# Side-chain recognition between a minibinder and a clostridial metallo-hydrolase

The target is a putative metallo-hydrolase from Clostridium sp., possibly a single domain of the full protein.

Target sequence: MKFIEQRKMAFGKMKRADHFLKEGDEFIFSGKKVEIIETPGHSRGSLSYYVDGLLFSGDVLFQNSVGRTDLPGGNMEELLYSIKEKLMKLPGETRVFPGHGPETTLAMEKAFNGYLR

The starting design is a 93-residue minibinder: QEYGPSKAVVGKSKSGTDYLIIMLPTDEGTDDDDTAVVTAIVVADKDGKGPKSAKVKRIRFKVKKDKYFEEMEEYLEKIEENIDDILEELLKQ

The two are predicted to dock like this:
């Protein structure tokens, strides 16, 4: 296992609720709990963030696509499990903001995303 | 267990707007092998009515892979130093 870069992530200015994040950690934005969801498959450390109907999926789930799995730590079965068994348990009207590309909803991706059907 | 390099900051602007910044790695869009892209997602509670009505802006920037976290932290600091201007633009949409 390579040395984790926790020392680098601890450098720099700390802000309110600014800490290294893992599943189970919670913090508050505008009176609502921000939930951190481990969503591996694109990378081992991929996280998604959910707060009050907003999902920030990074490189895990995109409009009509999913994250690539051909880099180290990638695994398509694990990625699809993360999406189908964790993210798709959230309300269908959840707005999804990927790391790049257009916004979508979980309902739209459940219905039309070819990787998920 | 290894957790991702993501970082999140919550704050309040001088005008009283609650904001959330999420820093996410993105491995799309670089034009050379020694850089990566980090996406800063800036979320603003437009009307003080909670996150579901929030405005969202994404800012992408390149970092050197061997200085990934240092440069991510530098960009996060610059975003917070300019947060009032960023939120003003975002909330006018």
């Amino acid at each position: 296992m390579k040395f984790i870069e926790q020392r680098k992530m601890a450098f720099g200015k700390m802000k309110r609720a600014d800490h290294f994040l893992k599943e189970g950690d919670e913090f508050i934005f505008s009176g609502k709990k921000v939930e951190i969801i481990e969503t591996p498959g694109h990378s081992r450390g991929s996280l998604s963030y959910y707060v009050d109907g907003l999902l920030f999926s990074g490189d895990v789930l995109f409009q009509n696509s999913v994250g690539r799995t051909d880099l180290p730590g990638g695994n398509m079965e694990e990625l699809l499990y993360s999406i189908k068994e964790k993210l798709m348990k959230l309300p269908g009207e959840t707005r999804v903001f990927p790391g790049h590309g257009p916004e979508t909803t979980l309902a739209m991706e459940k219905a039309f995303n070819g990787y998920l059907r | 267990q290894e957790y991702g390099p993501s970082k999140a900051v919550v704050g309040k602007s001088k005008s009283g707007t609650d904001y959330l910044i999420i820093m996410l790695p993105t491995d799309e869009g670089t034009d050379d092998d020694d850089t990566a892209v980090v996406t800063a997602i800036v979320v603003a509670d437009k009307d003080g009515k909670g996150p579901k009505s929030a405005k969202v802006k994404r800012i992408r920037f390149k970092v050197k892979k061997d200085k990934y976290f240092e440069e991510m932290e530098e960009y996060l600091e610059k975003i917070e130093e300019n947060i009032d201007d960023i939120l003003e633009e975002l909330l006018k949409q």

The site on the target consists of strands bearing F27, F29, L47, Y49, L54, F56 and F97, together with loops that include S30, D52, G58, D59 and the stretch from P98 to G101. The structures and binding outcomes described here all come from computation, and none is an experimental measurement. Each round makes one substitution in the best design so far.

Round 1. L24V shortens a leucine on the binder's second strand that rests against the target's Y49. Calculations indicate that the substitution is neutral toward complex formation, and it is not kept. Valine still reaches Y49, while the binder shifts and trades contacts along its third strand. The smaller hydrocarbon appears to serve about as well as the larger.

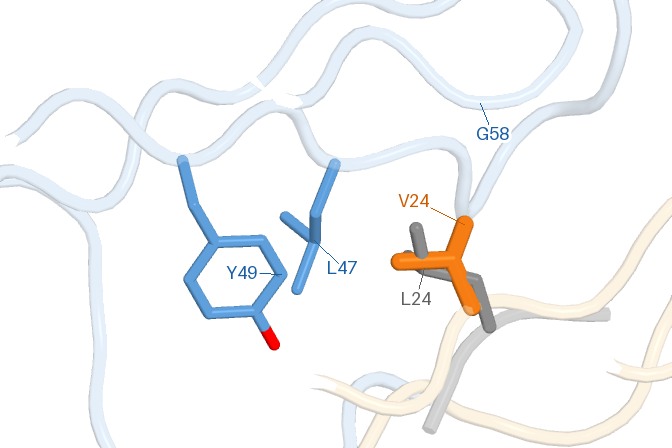
L24V beside the target's L47, Y49 and G58, with the old side chain in gray, the new one in orange and target residues in blue. In every panel, a dashed line is a polar contact in that particular model; the text counts only contacts that most of the models share.

Round 2. L20S puts a small polar residue on the same strand, where leucine lies against the target's F27 and F29. After this substitution the predicted affinity is lower, so leucine stays. Serine touches F29 but not F27, and in the shifted complex the binder's K7 loses its salt bridge to the target's D18. A likely cause is that serine covers too little of the two aromatic rings.

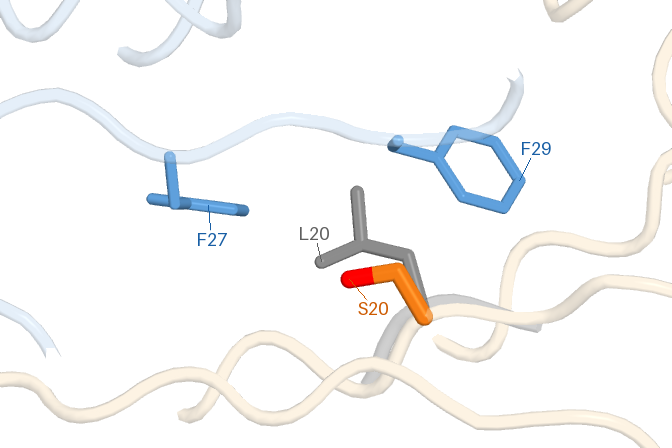
L20S with the target's F27 and F29.

Round 3. E77D shortens an acidic residue in the binder's first helix that has no lasting contact with the target. With it in place, modelled binding is about the same as for the best design so far, which stands. The aspartate forms a salt bridge with the target's R16. Exposed ion pairs often yield little because water competes for both charges, which may be the case here.

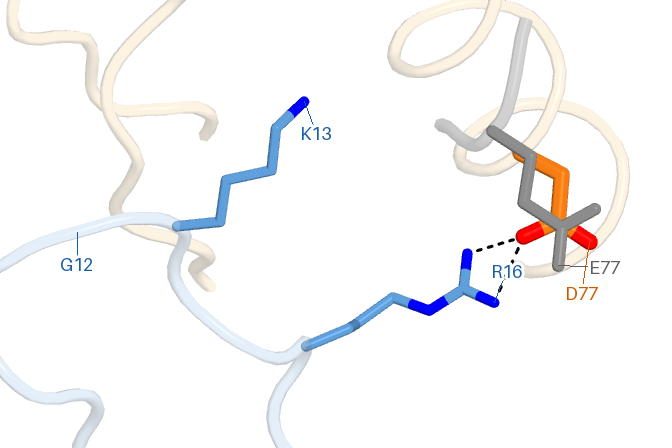
E77D near the target's G12, K13 and R16.

Round 4. R58T replaces an arginine on the binder's fourth strand that hydrogen-bonds to the backbone of the target's P98 and G101 and leans on H100. The calculations suggest no real effect on complex formation, and arginine is retained. Threonine makes no consistent contact, but the binder moves and its E80 pairs with the target's R7. Either the arginine contributes little or new contacts offset its loss.

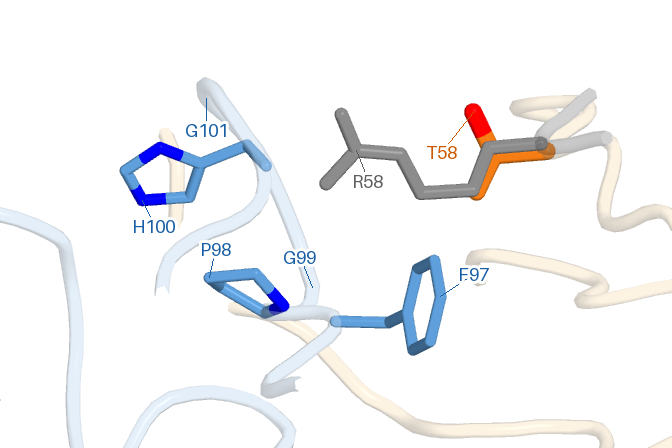
R58T beside the target's F97 through G101.

Round 5. K52I alters a binder loop residue that touches the target's D52 and hydrogen-bonds to it through the backbone. Predicted affinity is essentially the same afterward, and the substitution is set aside. Isoleucine preserves both interactions and adds the target's F29, K32 and V51. The binder also shifts, so that its I41 and V43 lose their aromatic partners, perhaps cancelling the local gain.

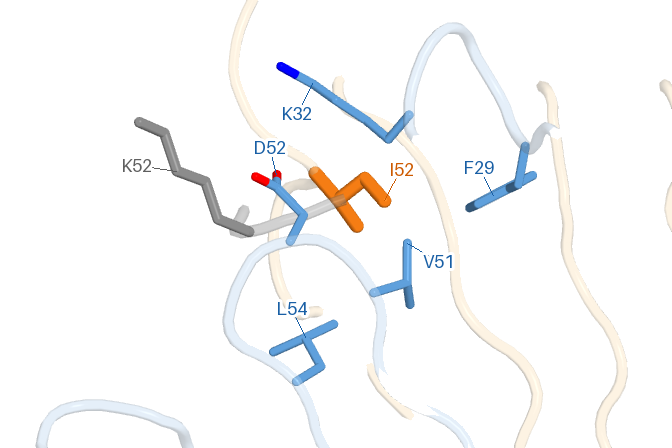
K52I among the target's F29, K32, V51, D52 and L54.

Round 6. L20K introduces a positive charge where the binder's leucine meets the target's F27 and F29. With lysine in place, predicted binding is far weaker than for the best design so far, and the substitution is rejected. The model yields no reliable arrangement of the complex, so new contacts cannot be described. Stripping water from a charge to place it against phenylalanines is plausibly very costly.

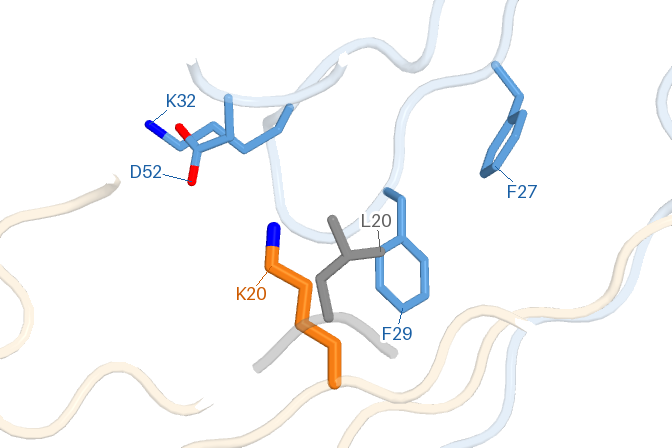
L20K with the target's F27, F29, K32 and D52.

Round 7. L24Q exchanges the binder leucine next to the target's Y49 for an amide. Calculations indicate that this favors complex formation, and the variant becomes the best design so far. Glutamine maintains contact with Y49 and hydrogen-bonds to the backbone of the target's L47 and G58. In the adjusted pose, the binder's A8 also reaches Y49. The gain probably comes from satisfying main-chain polar groups, which neither leucine nor valine can do with its side chain.

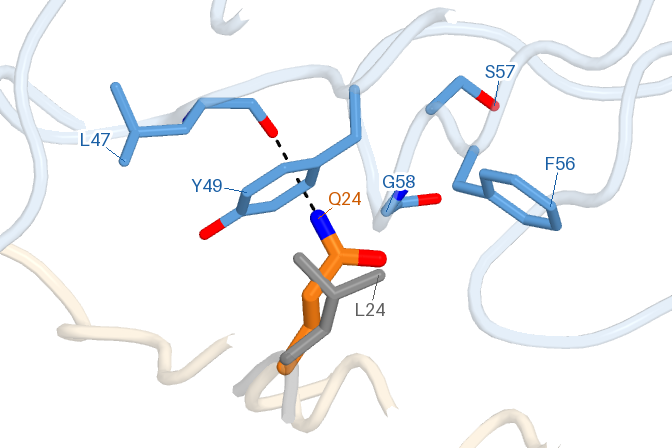
L24Q among the target's L47, Y49, F56, S57 and G58.

Round 8. R58K, made in the design that now carries L24Q, replaces the arginine bonded to the backbone of the target's P98 and G101. The computed affinity is effectively unchanged, and arginine remains. Lysine makes hydrogen bonds to the same residues. Since threonine was also tolerated, this position seems to place few demands on its side chain.

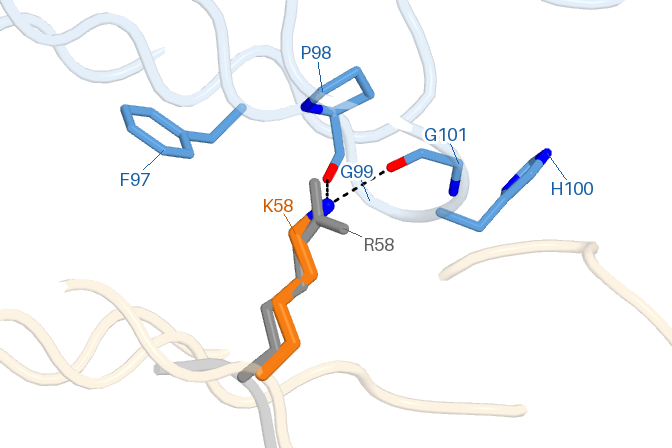
R58K alongside the target's loop residues P98 through G101.

Round 9. E73D shortens a glutamate in the binder's first helix that has no persistent target partner in the current design. Predicted binding is about as strong as before, and the substitution is not adopted. The pose moves, but aspartate likewise finds no partner, consistent with a position outside the working interface.

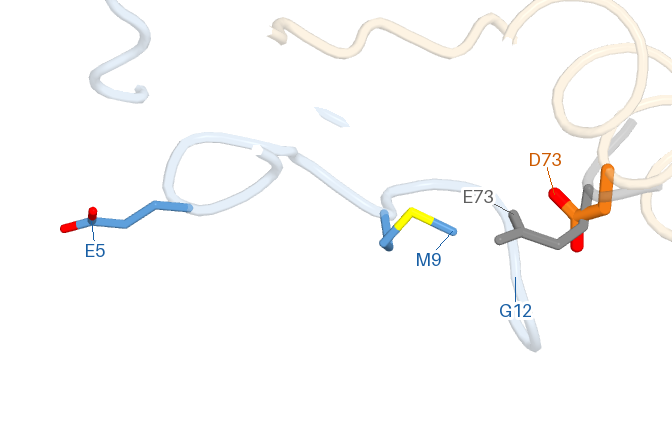
E73D with the target's E5, M9 and G12.

Round 10. E70Q removes a negative charge from the same helix, again at a residue without regular target contact. The model finds this neutral toward complex formation, so glutamate stays. Glutamine also remains unengaged despite a shift in pose, suggesting that this charge matters little to recognition.

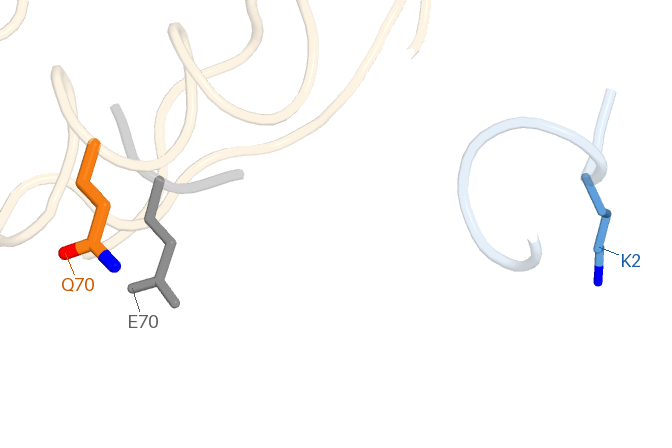
E70Q and the target's K2.

Round 11. P51S replaces a binder loop proline nestled among the target's F29, S30, K32, V51 and D52. Afterward the expected affinity is much the same, and proline is retained. Serine only grazes D52. The contacts do not explain why giving up so much packing costs so little.

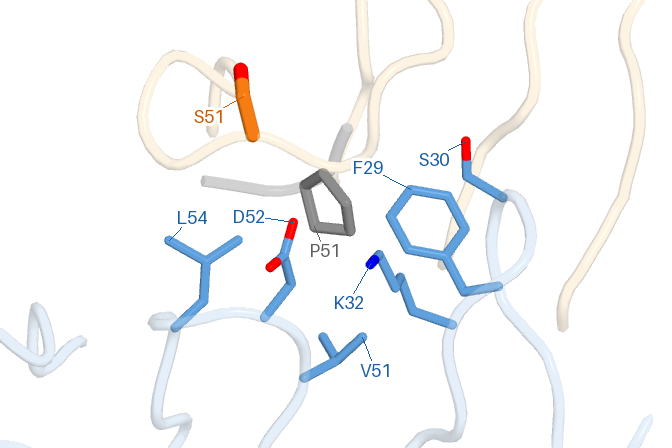
P51S with the target's F29, S30, K32, V51, D52 and L54.

Round 12. V56I adds a methylene group to a valine on the binder's fourth strand that contacts the target's F97. With isoleucine in place, predicted binding is stronger than for the best design so far, and V56I is carried forward with L24Q. Isoleucine reaches the target's L54 as well as F97, and the repositioned binder brings its T26 against the target's G99. The extra carbon probably fills hydrophobic space while preserving the β-branching that suits a strand.

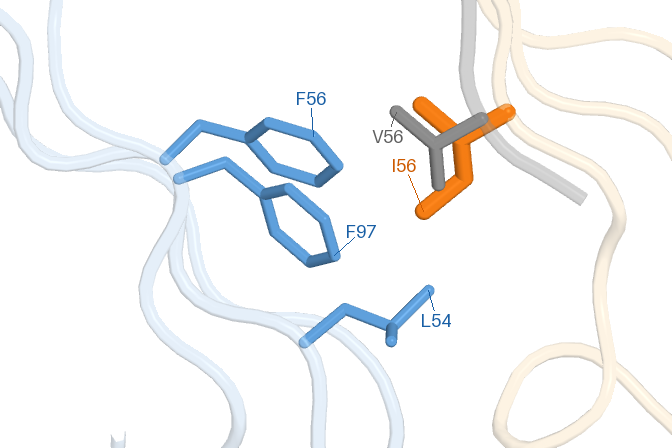
V56I beside the target's L54, F56 and F97.

Round 13. T39K places a long, charged side chain on the binder's third strand, where threonine makes no sustained target contact. Calculations indicate that this disfavors complex formation, and it is dropped. Lysine hydrogen-bonds to the backbone of the target's G99, but the binder's Q24 loses its bond to G58 and its T26 leaves G99. The new bond seems to come at the expense of more useful neighboring interactions.

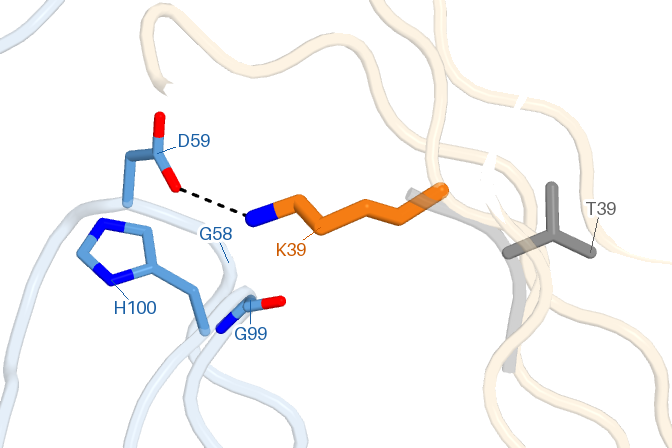
T39K near the target's G58, D59, G99 and H100, with the old binder superimposed on the new pose.

Round 14. I22M substitutes a flexible, unbranched side chain for a second-strand isoleucine that sits against the target's Y49 and F56. The predicted affinity falls, so isoleucine stays. Methionine touches both rings and extends to the target's L21, but the binder shifts, separating its A8 from Y49 and its D18 from F29. The longer side chain may fit the space less well and disturb the surrounding packing.

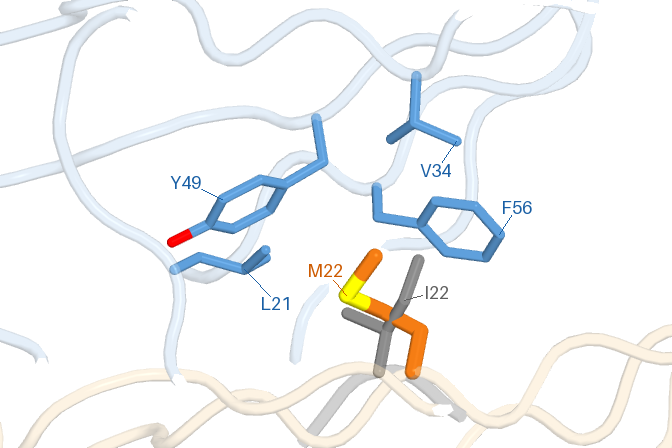
I22M among the target's L21, V34, Y49 and F56.

Round 15. P51I puts a branched hydrocarbon in place of the binder proline that contacts the target's F29, S30, K32, V51 and D52. Modelled binding is comparable to that of the best design so far, which is left as it is. Isoleucine exchanges the contact with S30 for one with the target's L54. With serine, proline and isoleucine performing alike, side-chain packing here appears to have little influence.

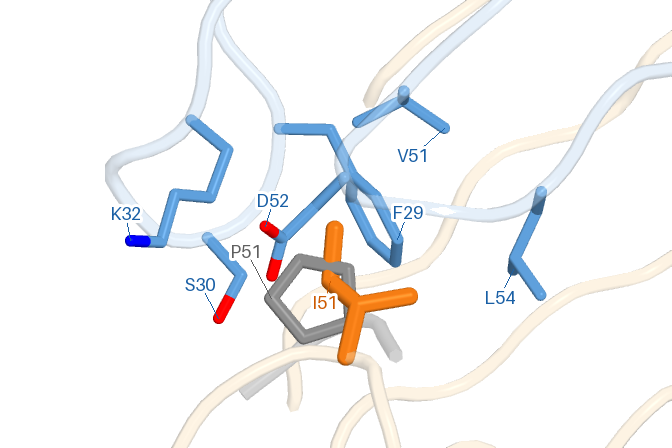
P51I with the target's F29, S30, K32, V51, D52 and L54.

Round 16. E2Y replaces a glutamate near the binder's N-terminus that lies against the target's R44 and forms a salt bridge with it. The calculations show no appreciable effect on complex formation, and the substitution is not kept. Tyrosine makes no stable contact. An ion pair at a presumably mobile chain end seems to be dispensable.

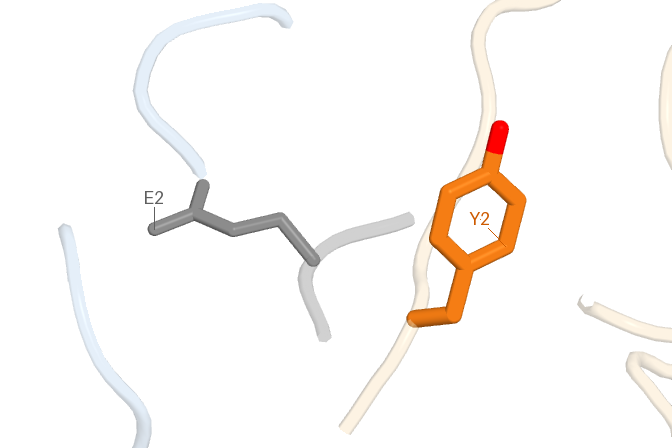
E2Y with the old binder superimposed on the new pose and no target residue close enough to be drawn.

Round 17. I22W installs a bulky indole where the binder's isoleucine meets the target's Y49 and F56. After this substitution the predicted affinity is much lower, and it is discarded. Tryptophan contacts both residues and the target's L47, but the binder's S6 loses its hydrogen bond to Y49, and its Q24 no longer rests on that ring. As with methionine, reaching farther appears to displace neighboring contacts, here at greater cost.

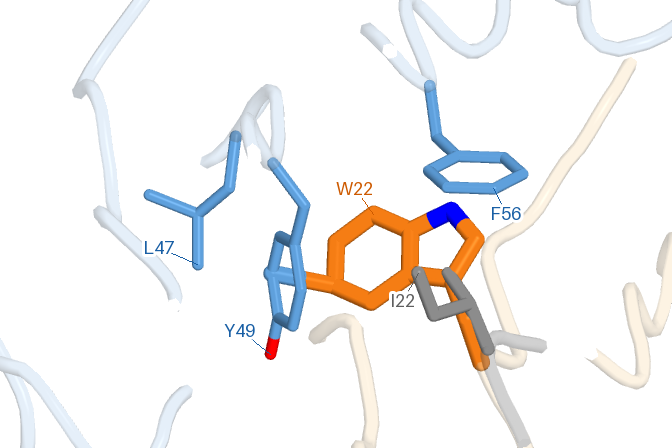
I22W among the target's L47, Y49 and F56.

Round 18. L20V trims the binder leucine lying against the target's F27 and F29. With valine in place, predicted binding is weaker than for the best design so far, and leucine is retained. Valine still touches both rings, though the binder's T26 loses contact with the target's G99. Together with the serine and lysine results, this suggests that the position needs leucine's reach as well as its nonpolar character.

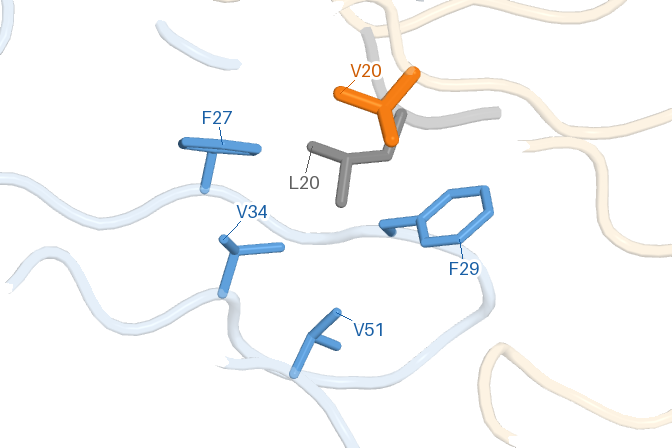
L20V with the target's F27, F29, V34 and V51.

The best design overall carries L24Q/V56I. It is predicted to bind more strongly than the starting design, and its interface is modelled with confidence.

Final sequence: QEYGPSKAVVGKSKSGTDYLIIMQPTDEGTDDDDTAVVTAIVVADKDGKGPKSAKIKRIRFKVKKDKYFEEMEEYLEKIEENIDDILEELLKQ

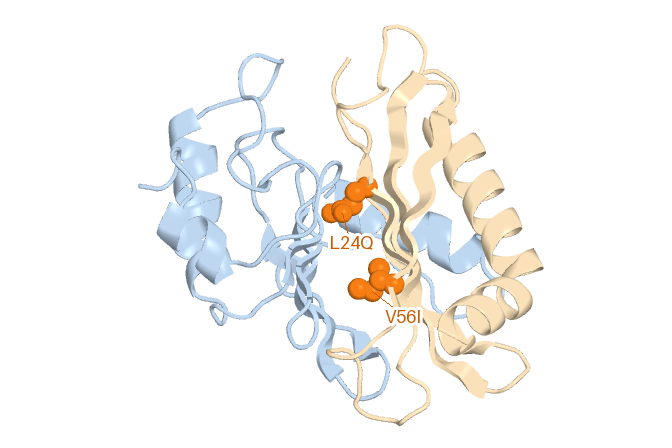
The final complex, with the target in pale blue, the binder in pale orange and the side chains that differ from the start as orange spheres.

The predictions favor a binder that covers this target's aromatic strands with closely fitted aliphatic side chains. Among the residues tried, binder position 20 does best with leucine against the target's F27 and F29, and position 22 with isoleucine against Y49 and F56. Position 56 prefers isoleucine to valine, spanning the target's L54 and F97. At position 24, the predictions favor glutamine, which lies against Y49 and in the final model hydrogen-bonds to the backbone of the target's L47, F56 and G58.

They disfavor shorter, polar or charged residues at binder position 20, longer or bulkier ones at 22, and lysine at 39, where it appears to disrupt the contacts of the binder's Q24 and T26. Positions 2, 51, 52, 58, 70, 73 and 77 tolerate the substitutions tested without a predicted gain. For this target, the calculations favor fit on the aromatic surface and hydrogen bonds to the adjoining backbone over extra salt bridges or packing at the rim.